# Side-chain substitutions in a nanobody against UPF0102 protein DMD41_03130

The site on the bacterial UPF0102 protein DMD41_03130 is chemically mixed: aromatic and aliphatic side chains lie among arginines, across both strands and helices. A binder must cover the nonpolar surface while accommodating the charges and backbone polar groups beside it. All structures and binding effects described here are computed, and none is measured.

Target sequence: MRSGLRSDPQEWTDERHRQGLAGERQAIRYLQSRGWFVLAHRFRMGRTEIDLVARRGRLVAFIEVKARRSDAFGSPLEAVTGAKRRELVKAARAWVDRLGRPTDVYRFDCIALTGDRLEHLEDAFRPGWR

Starting nanobody: DVQLVESGGGLVQPGGSLRLSCAASESISDYGVMAWYRQGPGEQRELVAVIFLDGGTIYADSVKGRFTISRDNAKNMVYLLMSNLRPEDTAVYYCNRVDQEPWGQGTQVTVSS

The predicted pose of the binder on its target:
């Protein structure tokens, strides 16, 4: 029997990564059922990561997926604040500069998952791009 | 970390064609944007073609109409069909998930003149 499985910090980090993946896959299925095309999953630029990038027509949404407990407080918008918004804007700017089409219109959304329930908060914040 | 292995390069005459292949070690092609880059002698690595999960594509102006990127998610493969090759297309070609480390070894394409 291989030791290390019960207390390996690397395997503990991997488990949380896999748990977040299940919620992201649920969000992908939701988006597809609503007519979105998922362009990228876990789009990384440097150390910044966007959970989902999806398109519907000319609209490209940069989407954060959040798991919530049933007793969670506050709006999902409060969970995407401060430094996280700045990180998301940085990665989204990289998408626009490298991968954007001239006709694309951009939006930041949040998908909150509470058990089996899903709330899609469209236009969760504005990036302030010029 | 996903491993990407490029192949299909070689020596070709101007006007010729080649098909490059990129094999991925994991199923990242199912849910990720994929791209081909190239780096010529003494040059910086540049983006050549992009394919999104929905099949949409973007091409550098220098290769539009001559190169076609495609993907086969069932085989976990990405391809670059290069046609009407020119000496300036000579480069090492890399497959990547858009500027993500590590980079593969690439595959050399040489268009003789």
């Amino acid at each position: 029997m291989r030791s290390g499985l019960r207390s390996d910090p690397q395997e503990w980090t991997d488990e949380r990564h896999r748990q977040g993946l299940a919620g992201e896959r649920q969000a992908i299925r939701y988006l597809q059922s609503r007519g979105w095309f998922v362009l990228a999953h876990r789009f990384r630029m440097g150390r910044t990561e966007i959970d989902l990038v999806a398109r519907r027509g000319r609209l490209v949404a940069f989407i954060e997926v959040k798991a919530r407990r049933s007793d969670a407080f506050g709006s999902p918008l409060e969970a995407v604040t401060g430094a996280k918004r700045r990180e998301l804007v940085k990665a989204a700017r990289a998408w626009v500069d490298r991968l954007g089409r001239p006709t694309d219109v951009y939006r930041f959304d949040c998908i909150a998952l509470t058990g089996d329930r899903l709330e899609h908060l469209e236009d969760a914040f504005r990036p302030g791009w010029r | 970390d996903v491993q990407l292995v490029e192949s299909g390069g070689g020596l070709v005459q101007p006007g010729g064609s080649l098909r490059l292949s990129c094999a991925a070690s994991e199923s990242i092609s199912d849910y990720g944007v994929m791209a081909w880059y190239r780096q010529g002698p003494g040059e910086q690595r540049e983006l050549v073609a992009v394919i999104f999960l929905d099949g949409g594509t973007i091409y550098a102006d220098s290769v539009k109409g001559r190169f076609t990127i495609s993907r086969d998610n069932a085989k976990n493969m990405v391809y670059l069909l290069m046609s009407n090759l020119r000496p300036e297309d000579t480069a090492v070609y890399y497959c990547n998930r858009v500027d993500q480390e590590p980079w593969g070894q690439g595959t050399q394409v040489t268009v003789s003149s």

Numbering is sequential along each chain and follows no antibody scheme. Each round makes substitutions in the template, the best nanobody so far, and is compared with it.

## 1. Position 50

Predicted affinity following the substitution of valine 50 to phenylalanine turns out much lower. In the template, this CDR2 valine rests against target Leu99, whereas the variant cannot be placed reliably. The ring is probably too bulky for the space, and valine stays.

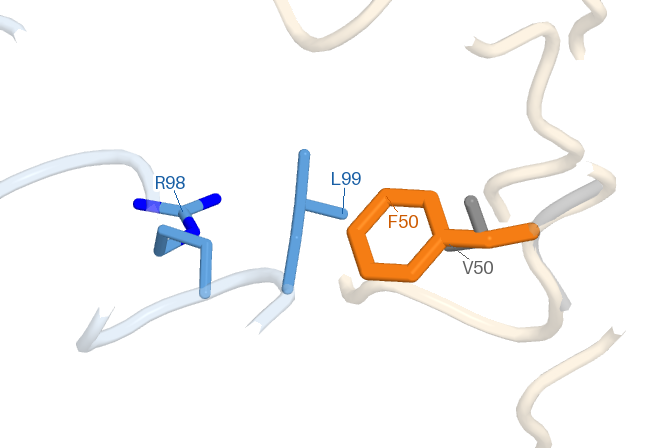
Valine 50 to phenylalanine near target Arg98 and Leu99, with the old side chain gray, the new one orange and target residues blue. These views use one predicted model apiece and draw its polar contacts as dashes; the text follows the consensus of the predictions, so the two can differ.

## 2. Positions 31, 33 and 52

With tyrosine 31 to methionine, valine 33 to isoleucine and phenylalanine 52 to leucine, the modelled interaction suffers greatly. In CDR1, Tyr31 lies against target Ile28 and His41, and Val33 grazes target Leu39, Ala40 and Phe43. Phe52, in CDR2, contacts target Leu39, Trp95 and Leu99. Removing both rings may cost nonpolar packing, but the variant's position is too uncertain to tell. The template stands.

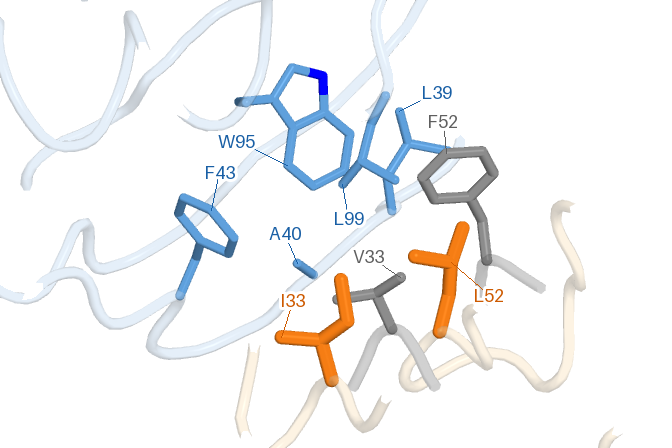
Valine 33 to isoleucine and phenylalanine 52 to leucine, with target Leu39, Phe43, Trp95 and Leu99.

## 3. Positions 33, 52 and 98

The bottom line on valine 33 to isoleucine, phenylalanine 52 to tyrosine and valine 98 to lysine is far poorer predicted binding. No dependable arrangement emerges, and none is kept. Tyrosine brings a hydroxyl to a hydrophobic patch, and lysine puts a charge where CDR3 meets target Phe43; either could be costly.

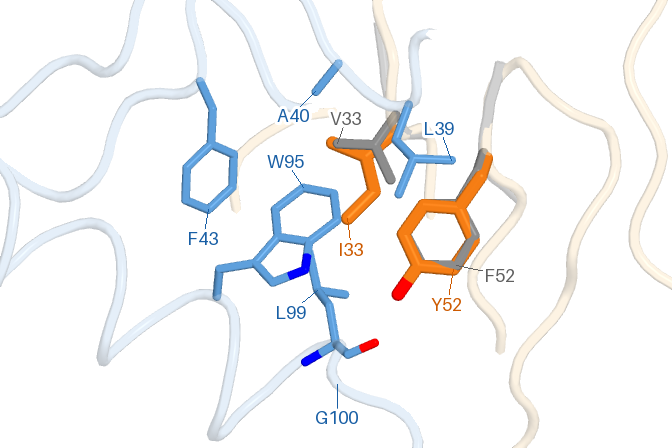
Phenylalanine 52 to tyrosine and valine 33 to isoleucine, overlaid on the template's pose with target Leu39, Phe43 and Trp95.

## 4. Position 33

Valine 33 to leucine is expected to weaken the complex severely. Although the valine only brushes target Leu39, Ala40 and Phe43, replacing it is enough to leave the docking unresolved. Its compact, beta-branched shape may suit a confined space or support the binder's loop. Valine is retained.

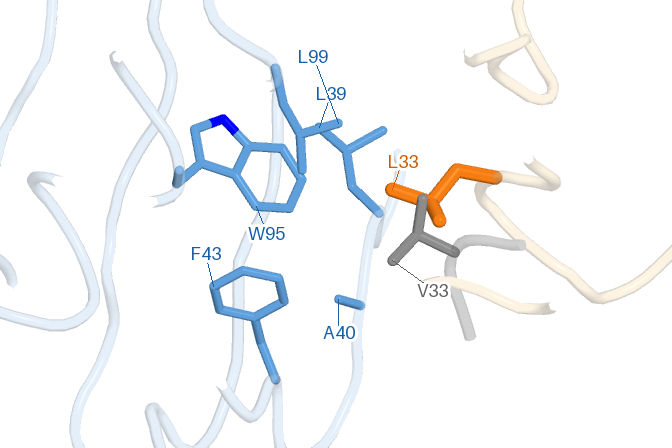
Valine 33 to leucine beside target Leu39, Ala40 and Phe43.

## 5. Positions 52 and 99

With phenylalanine 52 to tyrosine and aspartate 99 to glutamate applied, predicted binding is sharply reduced. Asp99, in CDR3, forms a salt bridge with target Arg98; glutamate keeps the charge but lengthens its reach. The variant has no trustworthy pose and is dropped. Tyr52 recurs from round 3, which raises suspicion without isolating it.

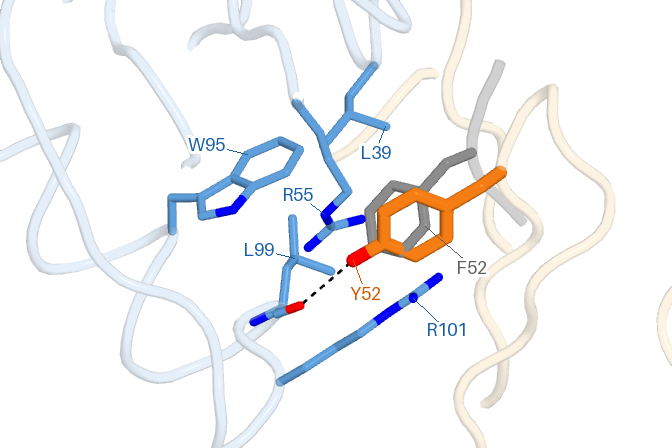
Phenylalanine 52 to tyrosine, with target Leu39, Trp95 and Leu99.

## 6. Positions 31 and 53

Computed affinity following tyrosine 31 to serine and leucine 53 to methionine turns out higher. Serine gives up the tyrosine's packing and backbone hydrogen bond, only skimming target His41. In CDR2, Met53 preserves the backbone hydrogen bond to target Leu39 and trades contact with target Val38 for His41. The flexible methionine may use room vacated by the ring. Both substitutions enter the template.

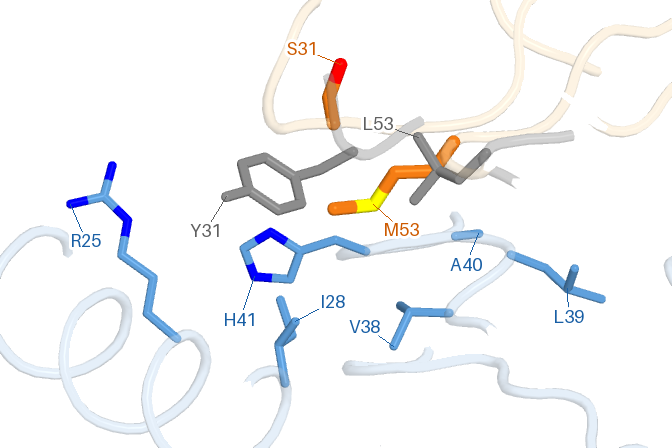
Leucine 53 to methionine and tyrosine 31 to serine, with target Ile28, Val38, Leu39 and His41.

## 7. Position 99

The predicted interaction between the target and the aspartate 99 to asparagine variant suffers. Both side chains touch target Met45, but the salt bridge to target Arg98 becomes a hydrogen bond. Giving up the charge without gaining packing plausibly explains the decline, and aspartate remains.

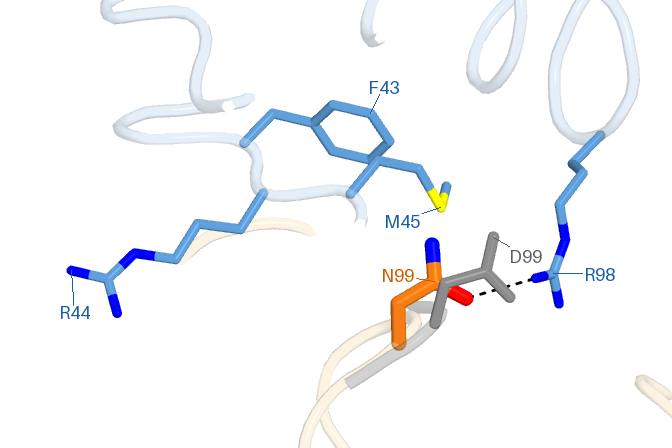
Aspartate 99 to asparagine beside target Met45 and Arg98.

## 8. Positions 32, 33 and 100

For glycine 32 to valine, valine 33 to phenylalanine and glutamine 100 to tryptophan, the prediction is much poorer binding. Gly32 has no stable contact, Val33 sits against target Ala40, and Gln100 hydrogen-bonds to the backbone of target Arg44. Every substitution adds bulk, so crowding is plausible, though the model settles on no clear complex. All are discarded.

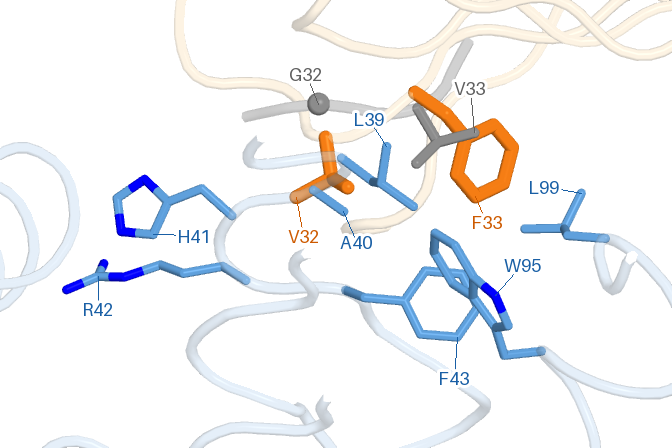
Valine 33 to phenylalanine and glycine 32 to valine, overlaid on the template's pose with target Ala40, His41 and Phe43.

## 9. Position 99

Aspartate 99 to phenylalanine is expected to strengthen the complex. The salt bridge disappears, but the ring lies against target Phe43, Met45, Ala94, Arg98 and Leu99. Read with round 7, this suggests that the charge is useful in a small polar residue, yet filling this largely nonpolar recess is worth more. Phe99 joins the template.

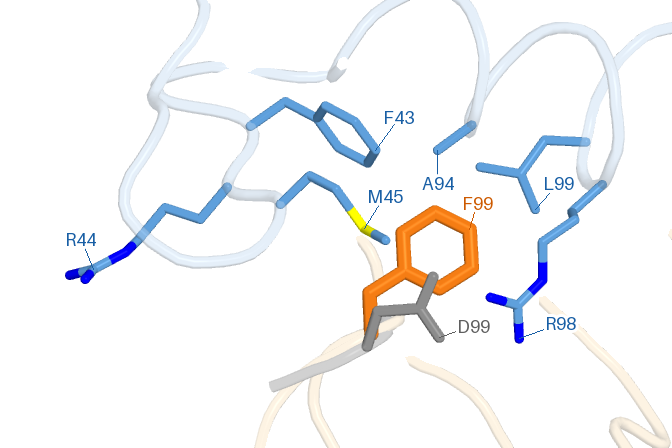
Aspartate 99 to phenylalanine among target Phe43, Met45, Ala94, Arg98 and Leu99.

## 10. Positions 33, 52 and 58

With valine 33 to threonine, phenylalanine 52 to aspartate and isoleucine 58 to methionine applied, binding is predicted to fall steeply. The original residues all meet nonpolar target groups: Ala40 for the valine, Leu39, Trp95 and Leu99 for the phenylalanine, and Leu99 for the CDR2 isoleucine. Burying a carboxylate there is a likely liability, although the variant's placement is indeterminate. The template is unchanged.

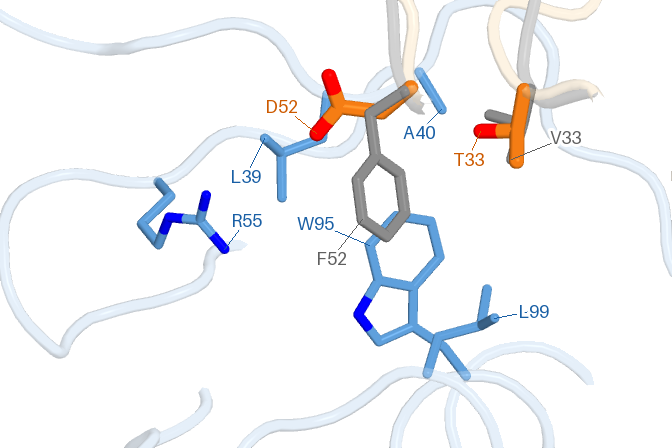
Phenylalanine 52 to aspartate and valine 33 to threonine, overlaid on the template's pose with target Leu39, Ala40, Trp95 and Leu99.

## 11. Positions 54 and 58

Modelled affinity following aspartate 54 to leucine and isoleucine 58 to valine turns out far lower. Asp54, in CDR2, leans on target Phe37 and pairs its backbone with target Val38. Leucine removes its charge, while valine shortens the side chain touching target Leu99. With no reliable complex to inspect, the effects cannot be separated, and neither is adopted.

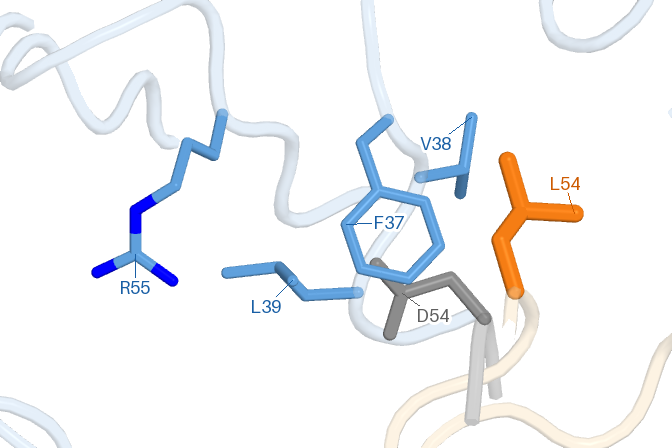
Aspartate 54 to leucine near target Phe37, Val38 and Arg55.

## 12. Position 54

The computed interaction with the aspartate 54 to tyrosine variant suffers heavily, and its orientation is unresolved. Tyrosine could in principle make the same backbone bond to target Val38, so the side chain presumably matters. Aspartate, which stays, may shape the CDR2 turn or complement target Arg55, its salt-bridge partner in the starting design.

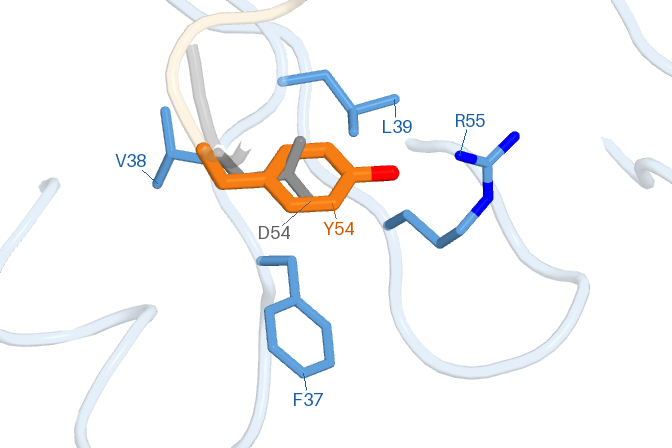
Aspartate 54 to tyrosine near target Phe37, Val38 and Arg55.

## 13. Positions 31 and 50

The net result of serine 31 to threonine and valine 50 to proline is improved predicted binding. Their own contacts explain little: threonine still grazes target His41 and Arg42, and proline still meets target Leu99. Elsewhere, binder Gly32 gains backbone hydrogen bonds to target His41 and Arg42, and binder Asp30 settles against His41. Binder Val33, Met53 and Ile58 lose contact with target Ala40, His41 and Leu99, respectively. The gain may reflect a reseating of the loops, and both substitutions are carried forward.

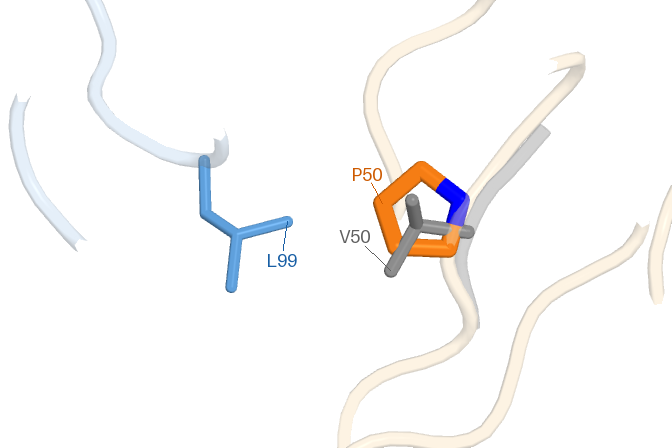
Valine 50 to proline beside target Leu99.

## 14. Positions 31 and 98

Threonine 31 to tyrosine with valine 98 to serine is expected to weaken the complex greatly, and yields no credible docking. Serine removes the hydrophobic side chain now resting on target Leu99. Tyrosine is accommodated in the starting design but may no longer fit the reseated CDR1. The template is kept.

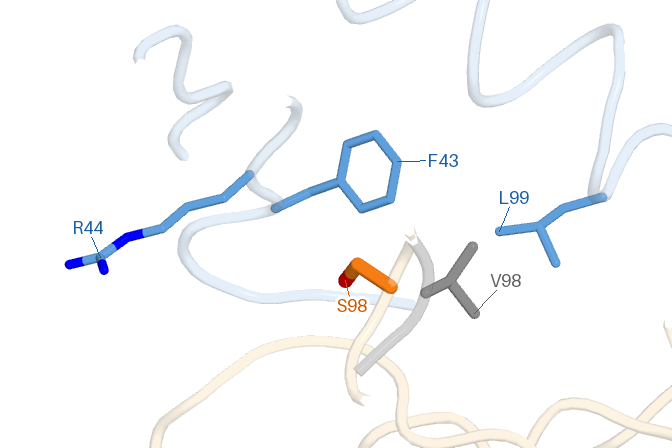
Valine 98 to serine, with target Phe43, Arg44 and Leu99.

## 15. Positions 29, 53 and 58

With serine 29 to leucine, methionine 53 to tyrosine and isoleucine 58 to phenylalanine applied, predicted binding is enhanced. Tyr53 keeps the contacts with target Val38 and Leu39, backbone bond included, and extends to target Ile28 and His41. Position 58 shifts from target Arg101 to Leu99, while Leu29, in CDR1, hardly meets target His41, like the serine before it.

Binder Asp30 gains a hydrogen bond to target His41, and binder Asp54 to target Gln32 and the Val38 backbone, although binder Val33 leaves target Phe43 and Leu99. Broader aromatic packing and these bonds may share the credit. All three substitutions enter the template.

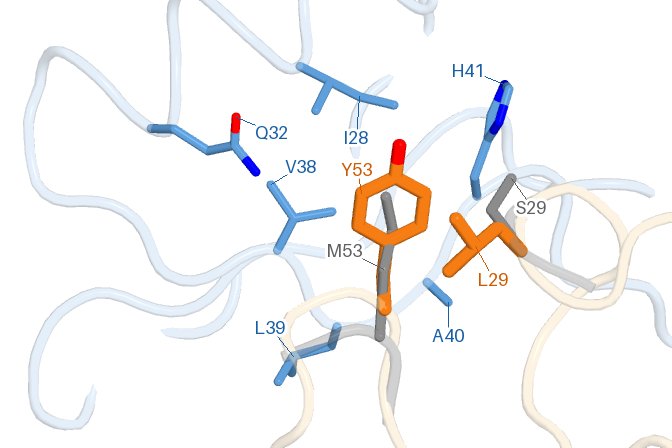
Methionine 53 to tyrosine and serine 29 to leucine, with target Ile28, Val38, Leu39 and His41.

## 16. Positions 30, 56 and 58

Predicted affinity following aspartate 30 to histidine, glycine 56 to tyrosine and phenylalanine 58 to proline turns out much lower. The nanobody adopts a different pose, in which His30 has no lasting contact, forfeiting aspartate's salt bridge to target Arg25 and hydrogen bond to target His41. Tyr56 reaches target Gly100 and Arg101, where the glycine only skirted target Phe37. Pro58 retains target Leu99 and adds a backbone bond to target Arg98. These new contacts apparently do not compensate, and the template stands.

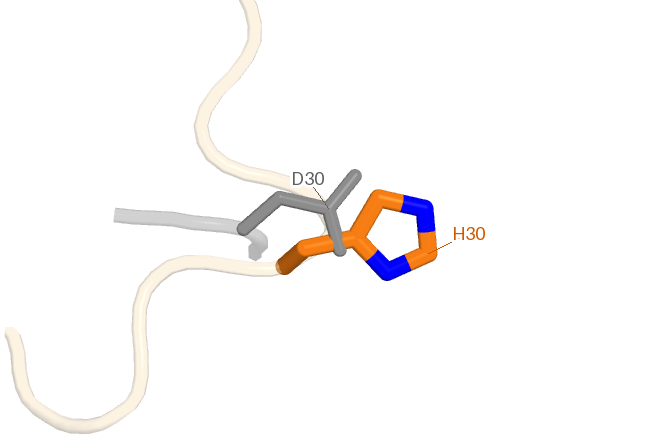
Aspartate 30 to histidine, with the template laid onto the variant's pose and no target residue close enough to draw.

## The final design and what the target favors

The best design comes from round 15 and carries Leu29, Thr31, Pro50, Tyr53, Phe58 and Phe99. Its interface is confidently modelled, and it is predicted to bind far better than the starting nanobody.

Final nanobody: DVQLVESGGGLVQPGGSLRLSCAASESILDTGVMAWYRQGPGEQRELVAPIFYDGGTFYADSVKGRFTISRDNAKNMVYLLMSNLRPEDTAVYYCNRVFQEPWGQGTQVTVSS

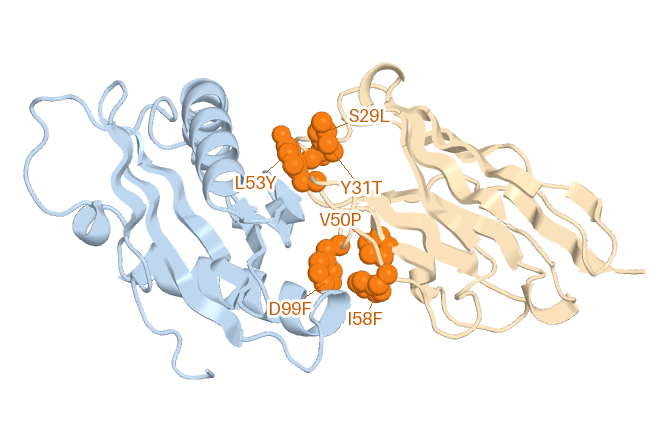
The whole final complex, with the target pale blue, the binder pale orange and side chains that differ from the start as orange spheres.

The predictions favor hydrophobic coverage of the target's strand and helix surfaces. Binder Phe99, the only gain traced to a single substitution, fills the recess by target Phe43, Met45, Ala94 and Arg98. Binder Phe52 covers target Leu39 and Trp95, Tyr53 reaches target Ile28 and His41, and Pro50, Phe58 and Val98 surround target Leu99.

The polar contacts favored are backbone pairing from binder positions 32, 53 and 54 to the target stretch between Val38 and Arg42, binder Gln100 against the target Arg44 backbone, and aspartates at binder positions 30 and 54, facing target Arg25 and Gln32.

In the binder, the predictions argue against phenylalanine at 50, leucine at 33, tyrosine at 54 and asparagine at 99. Replacing Phe52 or putting a polar residue at 98 also fares badly, though only ever alongside other substitutions. Extra hydrophobic bulk appears to help only where there is room for it.